Side-chain edits in a minibinder against Htaa

The target is the Htaa protein of Actinomycetes, possibly a single domain of it: MYRQYSFPRGGFGSAVTASLAPVNPVKRLLLGSGRISDALRGELAAEGIVFAEEGLAGSVRYRDYRDHRMNLGNEIEGTAGAIVLTAGRLVVWISRGPHRGKHIDVPLSDGRPAGIDVRAELGRVVFGYDPGRFHPDRSGRVEVHLKTPSAPELAQRLG

The starting binder is: DEEEEMMEGLSPEERALVLYVNGLMNEITQYIAREYGEDGAESFLDDVDRESDKYDDDATSALALASLLRLLRKRGIID

Structure prediction before any mutation:
């Protein structure tokens, strides 16, 4: 596990290259890769990546979630994911579930992600939000939990 | 799309098995969350991630999939 690699002195490109390591097929089957798409990677690299970690174990937790297609009470779904931070935005990717892909993509205001609560819980960073803030026809609460040794630094920086 | 890419090249039977395994993972995760709380489910998911890391090449991955299929047959989930 690389510590502080995402905030490296050696530079931005090294972190992105390290994040391209192959994901084993069993993890892909059970949890998903946790890797962002090549198109998104190119877009974020052009913006200037400040922090990136991919292939992270985690889950998405739903609390009384509703939209026009589904109603999820208290649900937890396992997924691998990724966290990417540029000077301008926070992107959180998840590989599985009905909301997989670029799950969170929000601007930073004074270094903090608009509408996203960020905290650390015992080796996990937690990104929580009200889905109605982003999609008026949705309600409840969603939390993305991603396991990373960077959780304290992420929570301090973005929380 | 990642799910679609994973399904490329699979027979209809193989696709059905993958979808069944993914559904089973979700059911097990929900069961553990109900019985042991969400922290228990998170610990289970951490264990799944850790066990999957033991399979880091194509030969090992084929063995892991074969073992999973054998386990599913043993439990009567597939024939």
């Amino acid at each position: 596990m690389y510590r502080q690699y995402s905030f490296p002195r050696g530079g931005f490109g090294s972190a992105v290259t390290a994040s391209l390591a192959p994901v084993n097929p069993v993890k892909r089957l059970l949890l998903g890769s946790g890797r962002i798409s090549d198109a998104l990677r190119g877009e974020l690299a052009a913006e200037g990546i400040v922090f990136a970690e991919e292939g992270l174990a985690g889950s998405v937790r739903y609390r009384d979630y509703r939209d026009h297609r589904m109603n999820l009470g208290n649900e937890i779904e396992g997924t691998a994911g990724a966290i990417v931070l540029t000077a301008g935005r926070l992107v959180v990717w998840i590989s599985r579930g009905p909301h997989r892909g670029k799950h969170i993509d929000v601007p930073l205001s004074d270094g903090r992600p608009a509408g996203i609560d960020v905290r650390a819980e015992l080796g996990r960073v937690v990104f929580g939000y009200d889905p109605g803030r982003f999609h008026p026809d949705r309600s409840g609460r969603v939390e993305v939990h991603l396991k990373t040794p960077s959780a304290p630094e992420l929570a301090q920086r973005l929380g | 799309d990642e799910e679609e890419e994973m399904m490329e090249g699979l027979s209809p039977e193989e696709r059905a098995l993958v979808l069944y395994v993914n559904g089973l993972m979700n059911e097990i995760t929900q069961y553990i969350a109900r019985e042991y709380g969400e922290d228990g489910a998170e610990s289970f998911l951490d264990d799944v991630d850790r066990e999957s890391d033991k399979y880091d090449d194509d030969a090992t991955s084929a063995l892991a999939l074969a073992s999973l299929l054998r386990l599913l047959r043993k439990r009567g989930i597939i024939d």

All structures and binding effects here are model predictions, and experiments might show otherwise.

The first variant combines the binder edits Glu2Ile and Leu68Val and ranks about level with the start, which remains the parent sequence. Glu2 hydrogen-bonds to target Ser33 and Ser95, whereas Ile2 only grazes target Arg100. Binder Glu3 takes over both partners, which may cushion the loss. Neither leucine nor valine at 68 makes steady target contact.

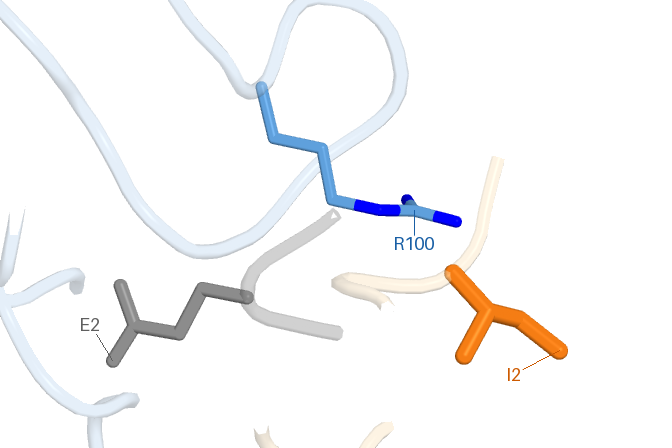
Glu2Ile near target Arg100, with the old side chain gray, the new one orange and target residues blue. Each close-up shows one of several predicted models, with close polar atoms joined by dashes; only those that persist from model to model count as bonds in the text.

With Ala41Lys and Glu42Ser, predicted affinity decreases sharply. In the parent sequence, Ala41 rests against target Ile76, and Glu42 bonds to target Ser59 and Arg61. The variant cannot be placed reliably on the target. A long, charged lysine may fit poorly against Ile76, but the two edits are not separated.

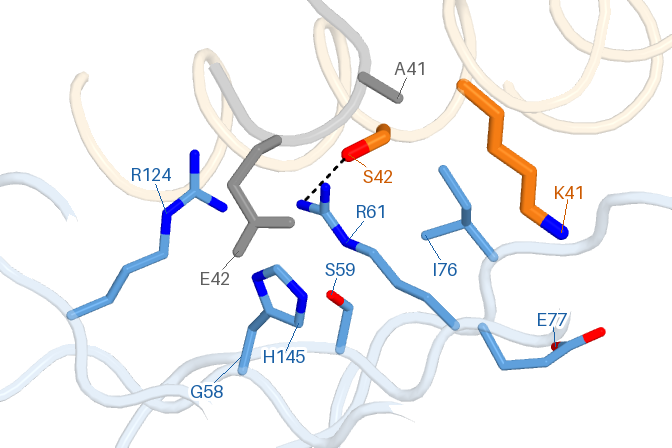
Ala41Lys and Glu42Ser with target Ser59, Arg61 and Ile76.

Glu3Ile ranks better and enters the parent sequence. A salt bridge to target Arg100 disappears, and Ile3 finds no steady partner. The benefit may be indirect, since binder Asn22 gains a hydrogen bond to the backbone of target Leu29, and binder Asn26 gains one to target Arg96.

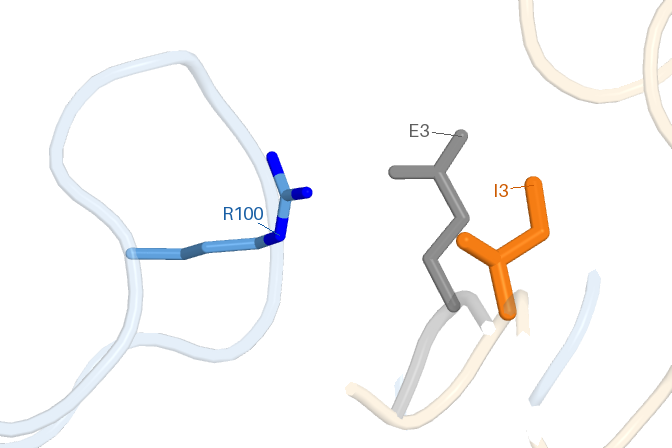
Glu3Ile beside target Arg100.

The variant with Glu42Trp and Asp53Val is inferior by the score. Tryptophan lies against target Gly58, Arg124, His145 and Lys147 but gives up glutamate's bonds to Ser59 and Arg61. Position 53 stays at the fringe. Binder Asn22 and Asn26 lose their hydrogen bonds, so the bulky ring may shift the binder, although neither edit is tested alone.

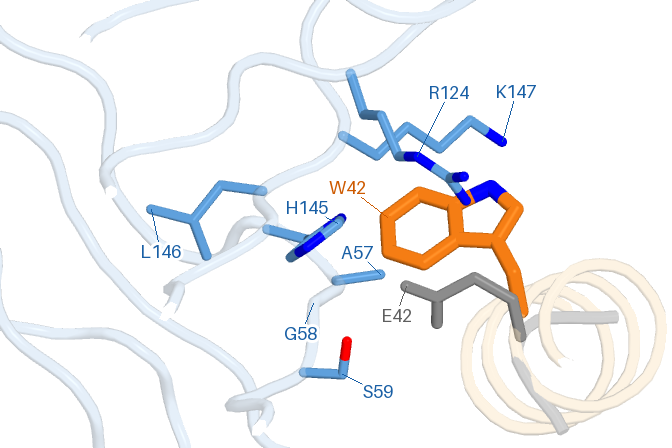
Glu42Trp among target Gly58, Arg124, His145 and Lys147.

Ser67Leu increases predicted affinity and is kept. Serine has no steady target contact, and leucine only brushes target Val26 and Leu30. Nearby, however, binder Ala64 now meets target Leu29 and Leu30, and binder Leu68 also reaches Leu30. The added nonpolar surface plausibly helps the binder's fourth helix settle against this hydrophobic target helix.

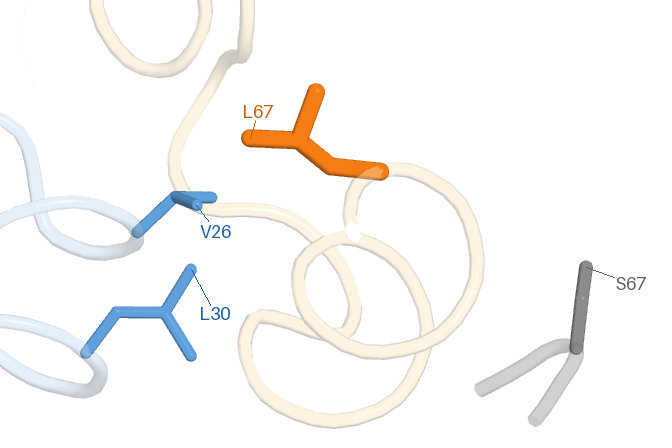
Ser67Leu near target Val26 and Leu30.

Asp57Arg leaves the ranking essentially unchanged and is not adopted. Aspartate in this binder loop leans on target Pro25, while arginine makes only glancing contact. Neither forms a salt bridge with the target, which may be why reversing the charge matters little.

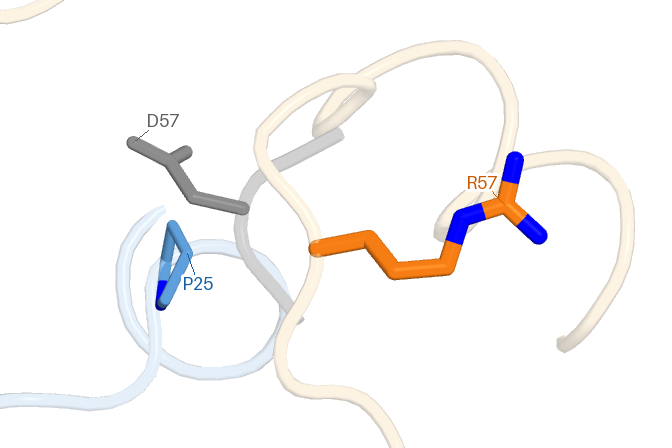
Asp57Arg beside target Pro25.

Together, Glu38Phe and Asp56Pro are far superior by the score, and both join the parent sequence. Glu38, in the third helix, forms salt bridges with target Arg61 and Arg63. Phenylalanine instead spreads across both arginines and target Asn74, Glu75 and Ile76. An aromatic ring can stack against arginine and cover nonpolar parts of a strand surface, which may outweigh exposed charge pairs. Pro56, like the aspartate before it, hardly reaches the target, but it could stiffen its loop, so the credit cannot be divided.

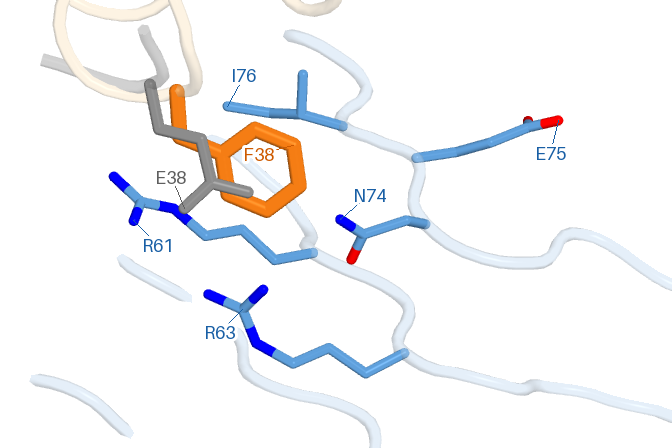
Glu38Phe with target Arg61, Arg63, Asn74, Glu75 and Ile76.

Met6Trp with Leu68Glu ranks far worse. Tryptophan retains methionine's contacts with target Pro25, Arg28 and Leu29. Glu68 loses leucine's contact with target Leu30, and binder Val48 also parts from that residue. A charge beside this hydrophobic patch is a plausible cost, though tryptophan's bulk may contribute.

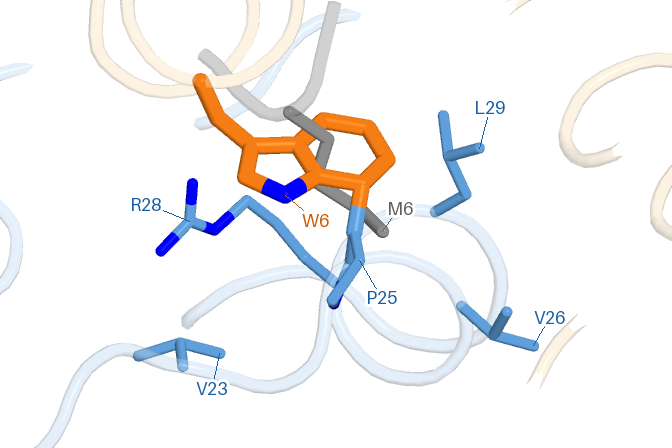
Met6Trp near target Pro25, Arg28 and Leu29.

Asn22Leu, in the second helix, greatly decreases predicted affinity. Both side chains only skim target Leu29 and Arg96, so local contacts explain little. The first helix appears to shift, as binder Ile3, Glu5 and Met6 lose contacts they have by now made with target Leu29, Arg28 and Pro25, respectively.

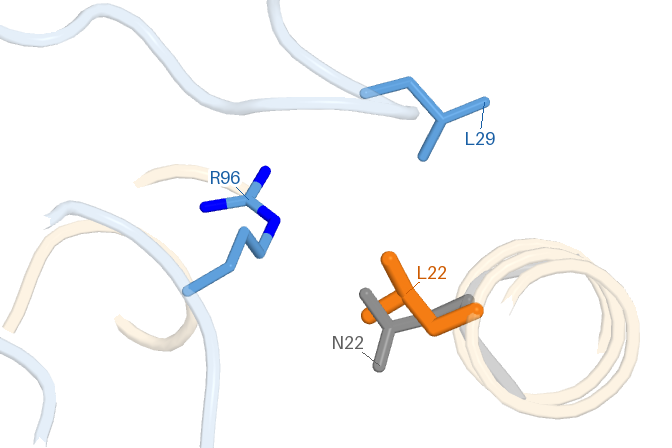
Asn22Leu with target Leu29 and Arg96.

The Asn26His variant is far inferior by the score. Histidine hydrogen-bonds to target Glu77, which asparagine scarcely reaches, but binder Ile3, Met6 and Glu42 lose contact with target Leu29, Pro25 and Ile76, respectively. An added hydrogen bond need not improve the interface as a whole.

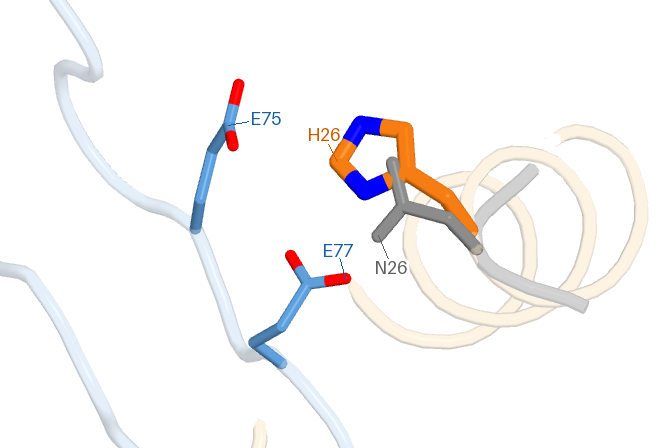
Asn26His beside target Glu75 and Glu77.

Pairing Tyr55Asp with Leu68Arg decreases predicted affinity steeply. Tyr55 sits against target Val26 and makes a backbone hydrogen bond to target Asn24, while Leu68 touches target Leu30. Neither charged replacement holds a steady contact. Both edits remove nonpolar cover from the same target helix, and either could be responsible.

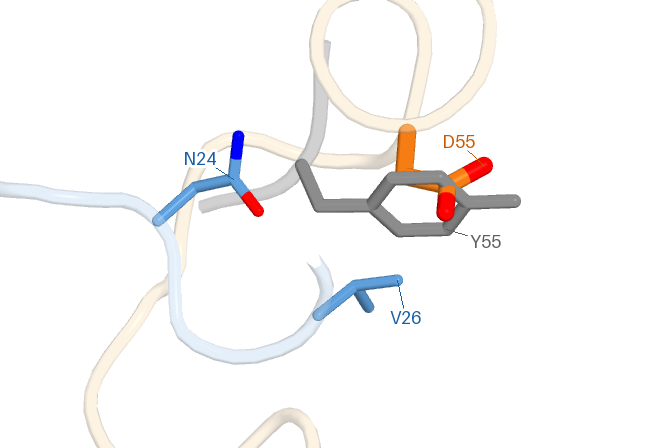
Tyr55Asp near target Asn24 and Val26.

Tyr55Ile alone also ranks far worse. Isoleucine preserves the backbone bond to target Asn24 and the contact with target Val26, though binder Ala64 loses its hold on Val26. Hydrophobicity alone seems insufficient in this loop, where the shape of tyrosine's ring may matter.

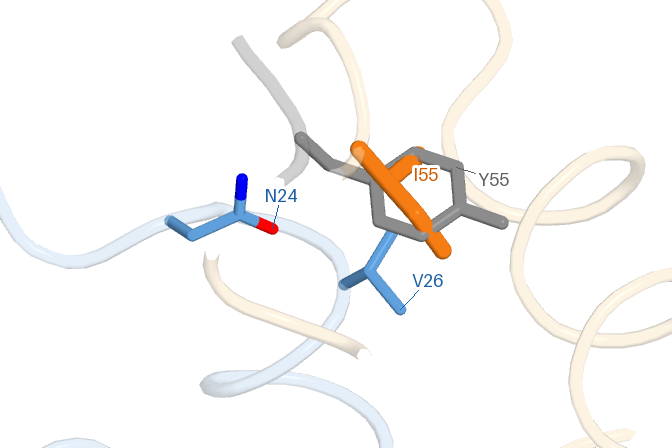
Tyr55Ile near target Asn24 and Val26.

With Ser52Val, the design is much inferior by the score. Valine keeps serine's backbone bond to target Asn24 and its contacts with target Val26 and Lys27. Elsewhere, binder Ile3, Met6 and Met25 lose contacts along that target helix. A branched side chain may be too wide here, although the local contacts do not show it.

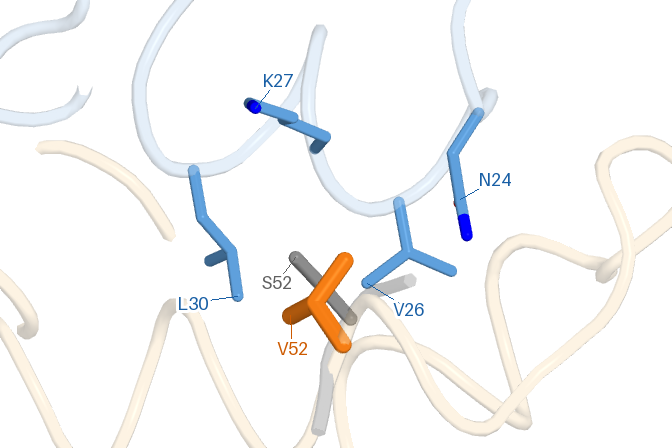
Ser52Val among target Asn24, Val26, Lys27 and Leu30.

Asn22Tyr plus Ala59Val ranks far worse. Tyrosine engages target Arg96 more closely than asparagine does, including through a backbone hydrogen bond, while position 59 remains marginal near target Pro25. Binder Ile3 loses target Leu29, as it does with Asn22Leu. Larger residues at 22 may disturb the fit, but Val59 could share the blame.

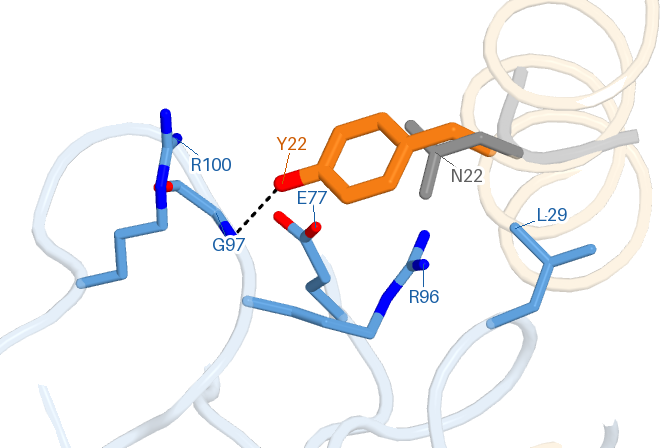
Asn22Tyr with target Leu29, Glu77 and Arg96.

When Asn26His is combined with Leu63Asp, predicted affinity increases, and both edits pass into the parent sequence. His26 again bonds to target Glu77, and Asp63, like leucine, only grazes target Val26. Binder Asp39 gains a salt bridge to target Arg61, while binder Leu45 and Asp53 gain contacts with target Ile76 and Lys27. Because Asn26His alone ranks far worse, Leu63Asp makes the difference in this pairing, though its own contacts do not explain why.

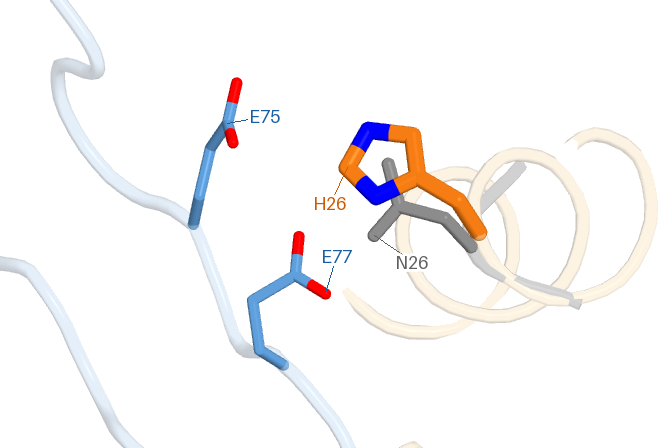
Asn26His with target Glu75 and Glu77.

Glu2Asp is comparable by the score and is not retained. The shorter acid preserves the hydrogen bonds to target Ser33 and adds a salt bridge to target Arg28, while binder Asp39 loses its bridge to target Arg61. Either acid appears to serve here.

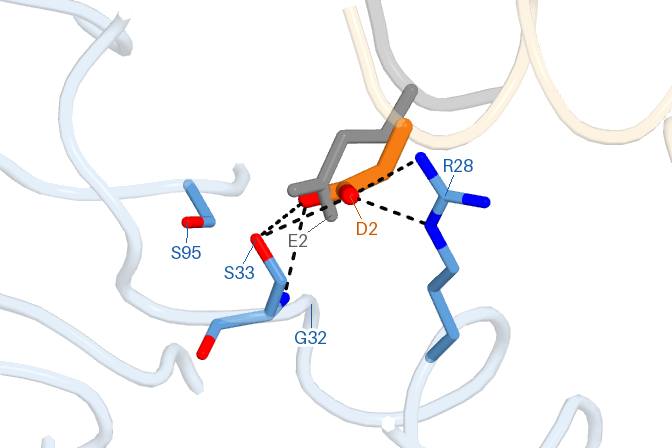
Glu2Asp near target Arg28, Gly32, Ser33 and Ser95.

Glu42Lys ranks about the same, so the parent sequence stands. Lysine exchanges the bonds to target Ser59 and Arg61 for a salt bridge to target Glu121. Partners of both charges lie within reach, which suggests that losing glutamate does not by itself explain the earlier variants carrying Ser42 or Trp42.

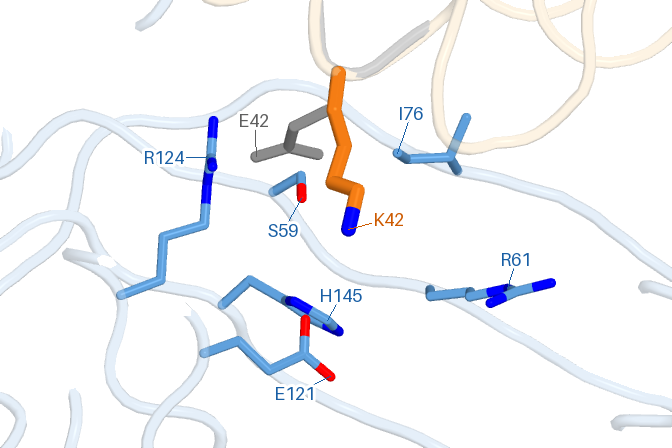
Glu42Lys among target Ser59, Arg61, Glu121 and Arg124.

The best design carries Glu3Ile, Asn26His, Glu38Phe, Asp56Pro, Leu63Asp and Ser67Leu. It ranks far better than the start and has a confidently predicted interface. Its sequence is: DEIEEMMEGLSPEERALVLYVNGLMHEITQYIAREYGFDGAESFLDDVDRESDKYPDDATSADALALLLRLLRKRGIID

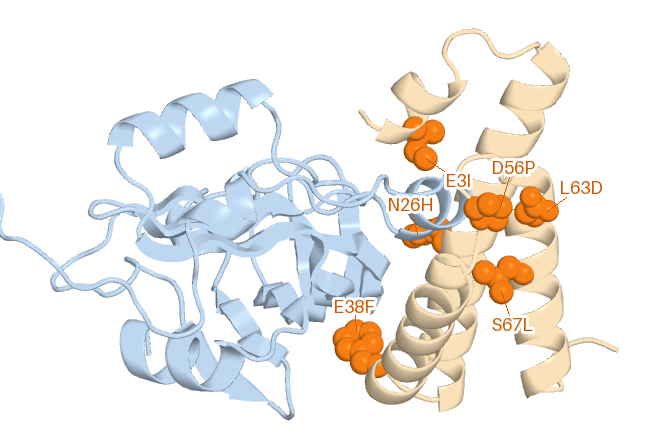
The final complex, with the target pale blue, the binder pale orange and side chains that differ from the start as orange spheres.

The predictions favor a binder that covers two target surfaces. On the target helix bearing Val26, Leu29, Leu30 and Leu31, they favor nonpolar contact from binder Ile3, Met6, Met25, Val48, Ala64 and Leu68, with leucine alongside at 67, tyrosine at 55 and a small serine at 52. On the target strands around Arg61 and Ile76, they favor binder Phe38, tested only with Pro56, beside Thr29, Ala41 and Leu45. Binder Asp46 pairs with target Lys147, and binder Asp49 and Asp53 with target Lys27. Binder His26 reaches target Glu77 but is favored only in company with Asp63.

Binder positions 2, 42 and 57 tolerate some changes of charge. The predictions discourage enlarging Asn22 or Ser52 and replacing Tyr55. Less certainly, because the evidence comes from paired edits, they also discourage charge at 41 or 68 and tryptophan at 6 or 42.